The target was a Phage-Barnase-EndoU-ColicinE5/D-RelE like nuclease 3 domain-containing protein from Acinetobacter.

Target sequence: MTTINNSENLIEKVGGIDRAIALEAMLQKHAVPEGWKISIINGMWHRSSVGFTHSDLRTAISEHDEFKVGDLVVHPKFDNKKIYEIIKIKGDLFTVFYDRNSHSFRSDLRHATPSEIKAGHRLEAERHG

Starting nanobody, numbered sequentially along the chain: QVQLVETGGGLVQPGGSLRLSCTASGFDFRFFRMHWVRQAPGKGLEWLSSIRQLSGYPSYADSVKGRFTISRDNAKNTLYLQMNSLQPDDTAVYFCARQVYGSSSGILDYWGQGTQVTVSS

Structure prediction before any mutation:
Amino acid sequence: MTTINNSENLIEKVGGIDRAIALEAMLQKHAVPEGWKISIINGMWHRSSVGFTHSDLRTAISEHDEFKVGDLVVHPKFDNKKIYEIIKIKGDLFTVFYDRNSHSFRSDLRHATPSEIKAGHRLEAERHG
Amino acid sequence: QVQLVETGGGLVQPGGSLRLSCTASGFDFRFFRMHWVRQAPGKGLEWLSSIRQLSGYPSYADSVKGRFTISRDNAKNTLYLQMNSLQPDDTAVYFCARQVYGSSSGILDYWGQGTQVTVSS
């Protein structure tokens, strides 16, 4: 049985977390009225009668980025490609586990993707032009 | 193809013990939280226990805490449930189930066929 919650559906609908963050920033920069609903057509946002709001997008981003105990994470900027389980969070200091306890800061981590779970290790980081 | 196969069920007298196994295939077992759930005759599903992916940290329903022990062997792709002090109301079909990976809360996407446990004198 497979279920997708509304926050994950919205992130997928706008083209992934990076695109969602970029869209939120653009809506904020242009002071798009909070009551407007937005739809994505051909990769571009438009005001719509049936879309999502800026608040919906902000909530979806927040829920997507939240770390909690039991989540699987990787270190995108380290040489190490292991997938770790979060076992303790104290402020910005995380205890993570692969085969022993290690410590990481929140800023060192991102969630492992489904593709990385399938591969069994972190995949190459996206390059920026 | 994801597959979960439970074994180890059977008939046992009250006060007895059983150890259930669940063999997983078709996915990287190491990275999925796993669960045991049971269904007594004519009843709904009852969650019993879960276990974290790598650390093996367990959680239990109050009804089985202290009597049941969940464990996993990631090298063998196998989930276990040690059941002690069994009583007639533990009679049920026992399922292992895999939790959906991602930010979704608590959703179980693949289930085994179940194994029957019968506790009677």

None of these binders was made or assayed; the structures and the effects on binding are all predictions.

The first design, D109G, was a poorer predicted binder than its parent, the starting nanobody. Neither Asp109, in CDR3, nor the glycine kept a steady hold on the target, so the contacts did not explain the loss. The change was dropped.

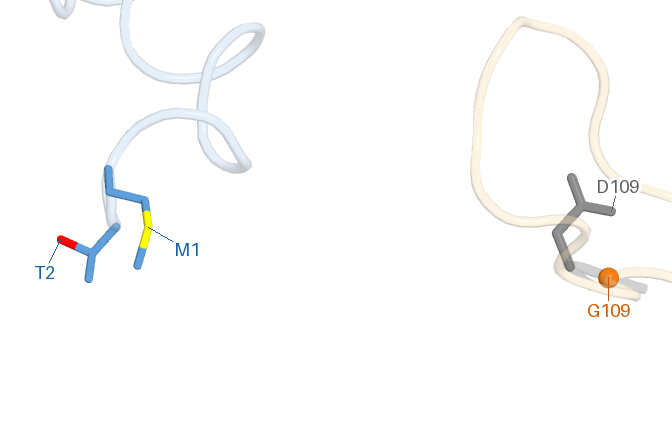
D109G beside target Met1 and Thr2, with the old side chain in gray, the new in orange and target residues in blue. Only one of the repeated predictions is pictured each time, with dashes for its possible hydrogen bonds; a bond that most other predictions lack is treated as absent in the text.

Y101K, also in CDR3, was predicted to bind far more weakly. The tyrosine had rested against the target's Leu72, Pro114 and Ile117 and hydrogen-bonded to the backbone of Ala112. With lysine, the binder could not be placed reliably. A flexible, charged chain was probably a poor substitute for a ring on this nonpolar patch, and Tyr101 stayed.

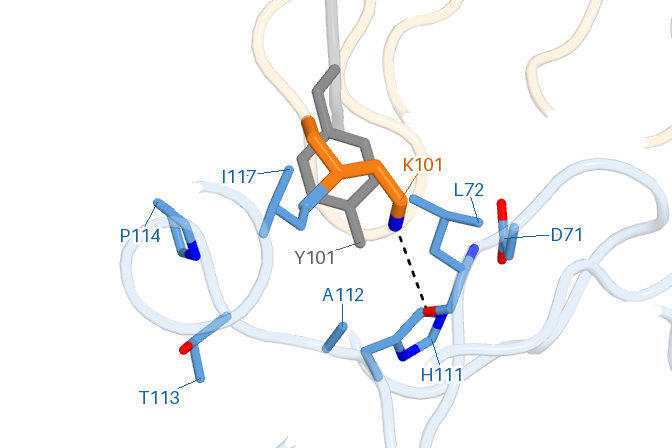
Y101K with target Leu72, Ala112, Pro114 and Ile117.

D109W brought a large predicted loss. The aspartate had no lasting target contact, yet tryptophan left the binding geometry uncertain. Since both a tiny and a bulky replacement fared worse, Asp109, which was retained, may have supported the loop's shape.

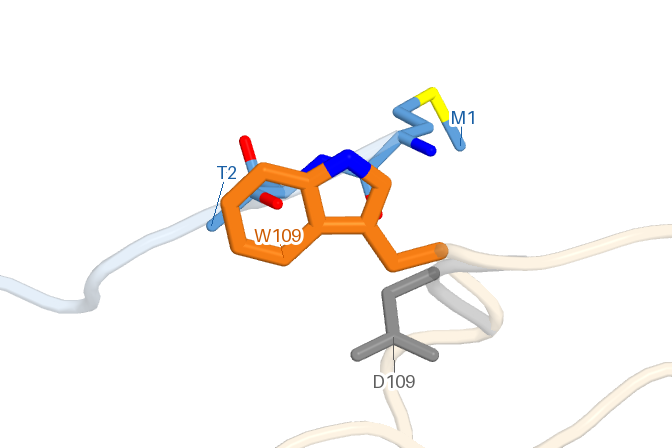
D109W laid onto the parent's pose, near target Met1 and Thr2.

In CDR1, R30Q was predicted to be very damaging. Arg30 had only grazed the target's Tyr98 and Gly120, but glutamine gave no dependable model of the complex. The arginine was kept; its charge or reach may have mattered, though such light contacts hardly explained the size of the loss.

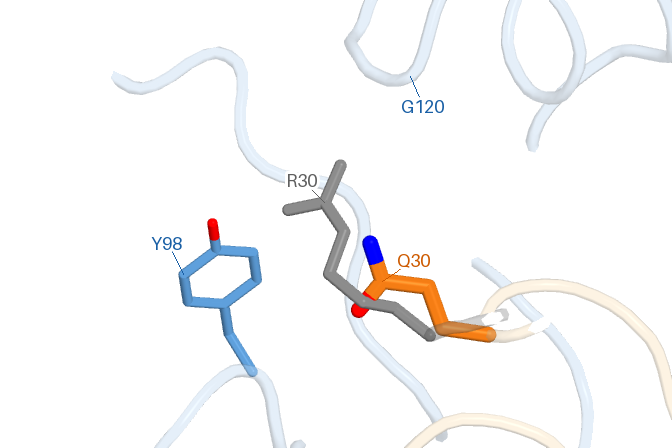
R30Q with target Tyr98 and Gly120.

I107E, in CDR3, was a better predicted binder and became the parent. Isoleucine had leaned on the target's Thr3, whereas glutamate only brushed Met1, Thr2 and Thr3. Elsewhere, the binder's Arg52 gained a salt bridge to target Glu85, and its Ser55 lost contact with target Phe97. The benefit may therefore have been indirect, coming through that new charge pair.

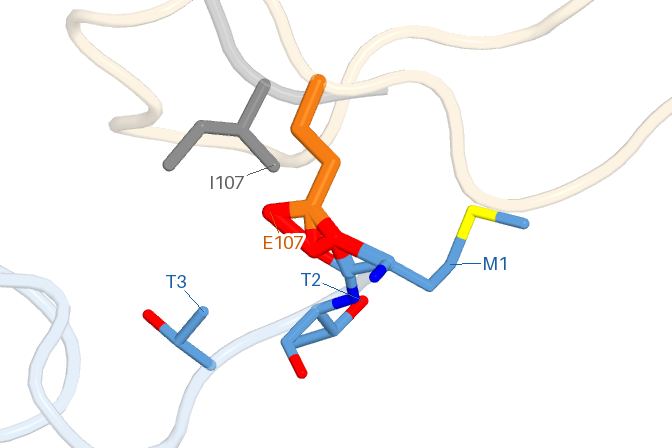
I107E with target Met1, Thr2 and Thr3.

With S55D, in CDR2, predicted binding was much weaker than in the new parent. Serine had hydrogen-bonded to target Glu85 through both backbone and side chain. Aspartate kept the backbone bond and touched target Ile87 and Phe97, but set a negative charge beside Glu85. The binder shifted, its Gln53 leaving target Leu72 and its Tyr101 no longer lying against target Ala112. Repulsion likely contributed, and serine remained.

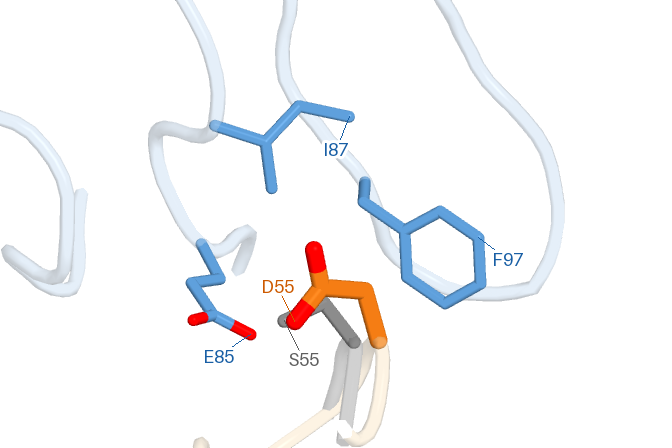
S55D with target Glu85, Ile87 and Phe97.

Next door, L54Q made a far poorer predicted binder. Leu54 had nestled against the target's Tyr84, Glu85 and Phe97, with a backbone hydrogen bond to Glu85. The glutamine version found no convincing placement and was set aside. A polar amide presumably suited those two aromatic neighbours less well than leucine did.

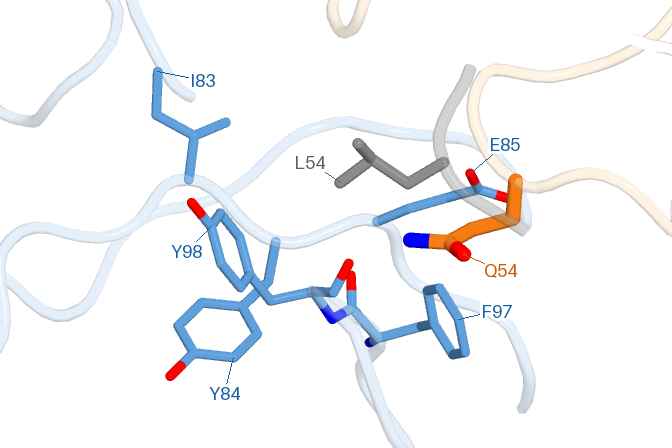
L54Q laid onto the parent's pose, with target Tyr84, Glu85 and Phe97.

S104R, in CDR3, was predicted to be advantageous. Serine had had no regular partner on the target. Arginine formed a salt bridge with the target's Asp71, hydrogen-bonded to the backbone of Glu66 and lay along Lys68, and the binder's position shifted. A long, positive side chain apparently reached groups that serine could not. The parent now carried I107E+S104R.

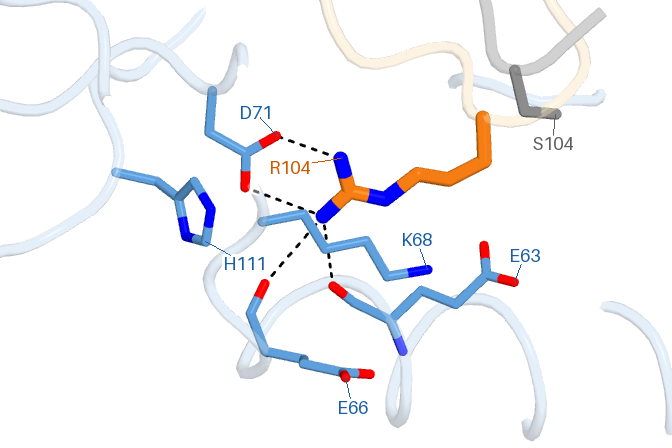
S104R with target Glu66, Lys68 and Asp71.

G102S, in the same loop, gave a large predicted loss and was not kept. Glycine had skimmed target Glu8, while serine made no persistent contact. Binder Ser55 and Ser103 picked up target Phe97 and His111 respectively, but the binder lost Arg30's hydrogen bond to target Tyr98, Arg52's salt bridge to Glu85 and Tyr101's contact with Pro114. Glycine may have allowed a backbone shape that positioned these other residues.

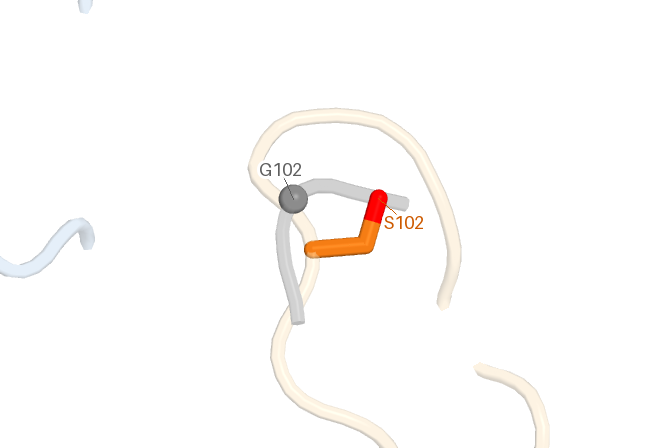
G102S, with no target residue near enough to be drawn.

The F31L design was predicted to bind more tightly. At this CDR1 position, leucine met the same target residues as phenylalanine: Leu72, Ile83, Ile117 and Gly120. The binder's Arg30 moved its hydrogen bond from target Tyr98 to the backbone of Gly120, and its Ser55 regained target Phe97. The smaller hydrophobic side chain perhaps let its neighbours settle better. The parent became F31L+I107E+S104R.

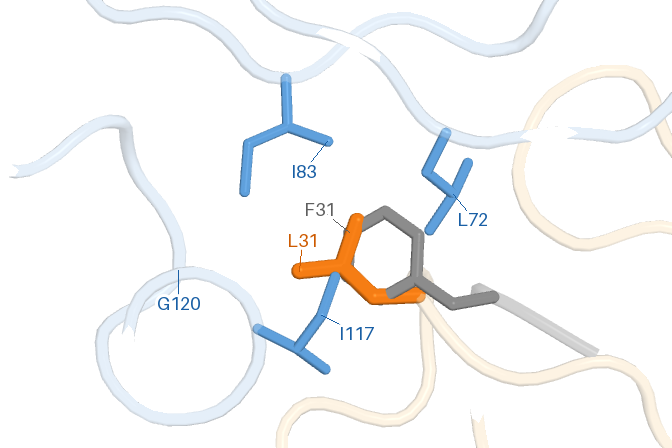
F31L with target Leu72, Ile83, Ile117 and Gly120.

One residue along, F32E was predicted to be highly damaging. Phe32 had covered target Ile117, and with glutamate no trustworthy bound arrangement emerged. Putting a charge against that hydrocarbon side chain was probably costly, and the parent kept its ring.

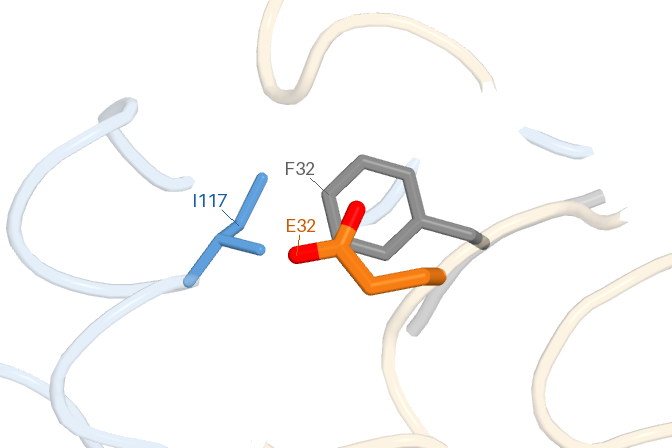
F32E with target Ile117.

S55L was a much poorer predicted binder and was discarded. The parent's serine hydrogen-bonded to target Glu85 and touched Phe97; with leucine, the binder's position was unresolved. Neither leucine nor aspartate could donate a side-chain hydrogen bond to Glu85, which suggested that the small hydroxyl mattered.

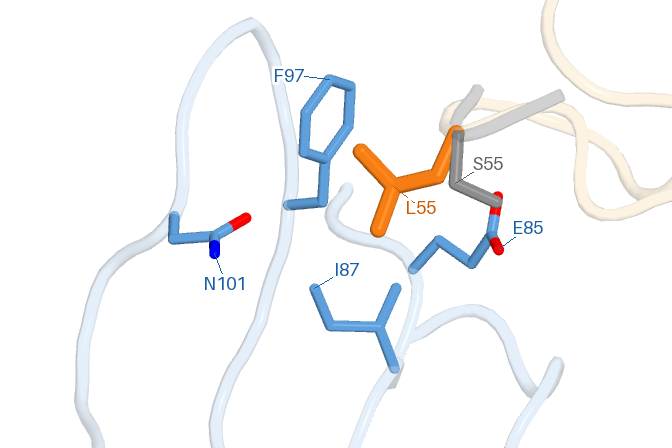
S55L laid onto the parent's pose, with target Glu85, Ile87 and Phe97.

The charge reversal R104E was predicted to bind far more weakly. Glutamate made a salt bridge with the target's Lys68, but gave up arginine's bonds to Asp71 and the Glu66 backbone. One salt bridge apparently could not stand in for another in this largely acidic stretch, and the parent stood.

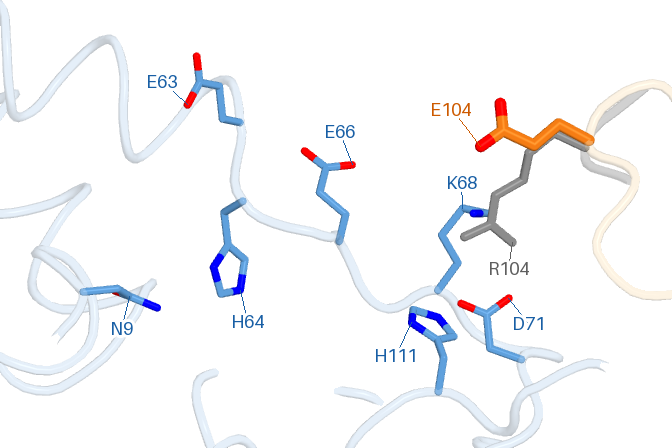
R104E with target Glu66, Lys68 and Asp71.

The neutral R104Q also produced a large predicted loss. Glutamine lost arginine's contacts and only glanced off target Glu63. Together with serine and glutamate, this implied that polarity alone was insufficient and that positive charge with a long reach counted. Arg104 stayed.

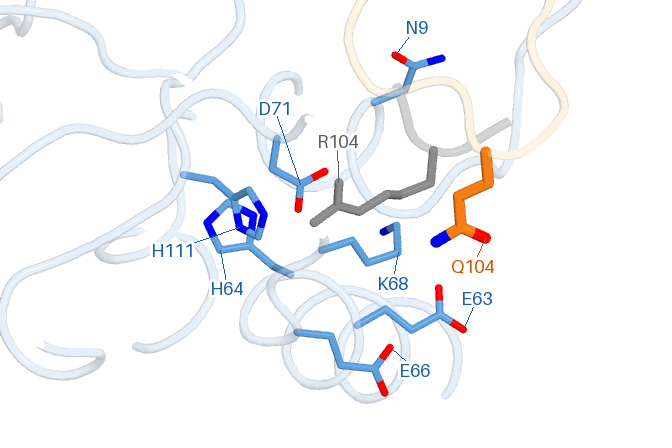
R104Q with target Glu63, Glu66, Lys68 and Asp71.

Y101V was predicted to be severely damaging and was not carried forward. Tyrosine had spanned the target's Leu72, Ala112, Pro114 and Ile117 and bonded to the Ala112 backbone; valine reached only Ile117. With lysine also faring badly, the position seemed to need the ring's breadth, perhaps along with its hydroxyl.

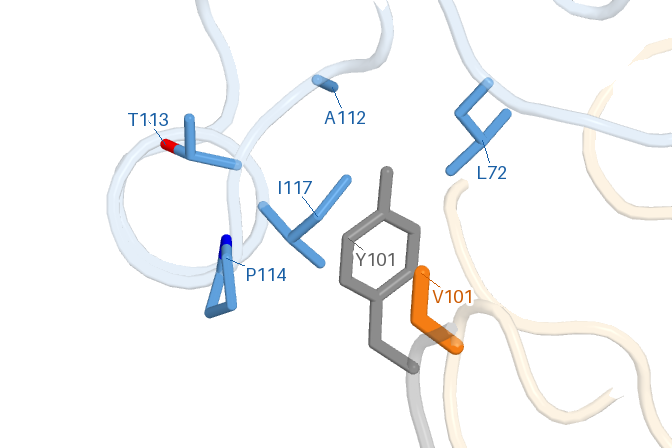
Y101V with target Leu72, Ala112, Pro114 and Ile117.

S103G, in CDR3, made a far poorer predicted binder than the parent. Serine had hydrogen-bonded to target Glu12, and glycine held nothing consistently. Binder Gln53 and Arg104 also lost their bonds to the target backbone at Gly70 and Glu66, and Tyr101 no longer rested on target Ala112. Removing an anchor while adding flexibility may have loosened the loop and its surroundings.

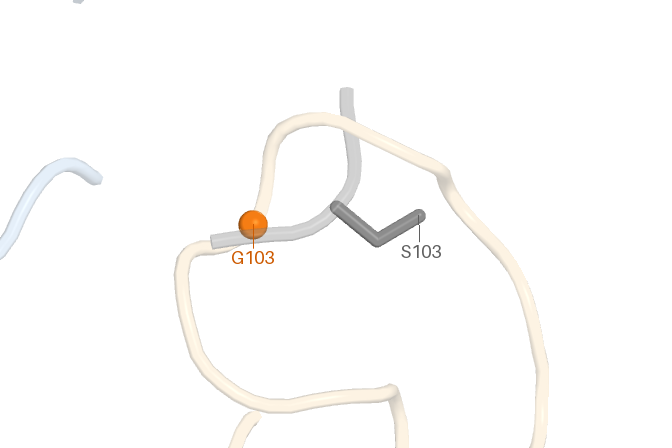
S103G, with the parent laid onto the new pose and no target residue near enough to be drawn.

The best design overall was F31L+I107E+S104R, a far better predicted binder than the starting nanobody, with a confidently modelled interface.

Its sequence: QVQLVETGGGLVQPGGSLRLSCTASGFDFRLFRMHWVRQAPGKGLEWLSSIRQLSGYPSYADSVKGRFTISRDNAKNTLYLQMNSLQPDDTAVYFCARQVYGSRSGELDYWGQGTQVTVSS

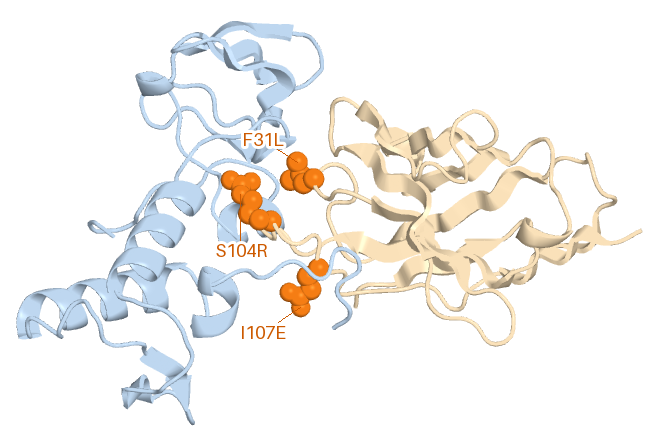
The whole final complex, with the target in pale blue, the binder in pale orange and the side chains of F31L+I107E+S104R as orange spheres.

The predictions favored nonpolar cover for the target's patch around Leu72 and Ile117, supplied by the binder's Leu31, Phe32 and Tyr101, with leucine preferred over phenylalanine at 31. In CDR2, they favored hydrophobic Leu54 against target Tyr84 and Phe97, with the hydroxyl of Ser55 and the positive Arg52 engaging target Glu85. In CDR3, they favored Ser103 bonded to target Glu12, a long, positive Arg104 reaching target Asp71, and glutamate over isoleucine at 107, even though it ended up near target Glu12. The binder's Val37, Trp47, Leu108 and Trp111 also gathered around target Ile4, though none was varied.

They disfavored charged or polar replacements at binder positions 32, 54 and 101, a small side chain at 101, an acidic or bulky one at 55, and the loss of Ser103 or Arg104. They also favored leaving Arg30, Gly102 and Asp109 alone, since replacing these weakened predicted binding despite their having little or no direct contact with the target at the time.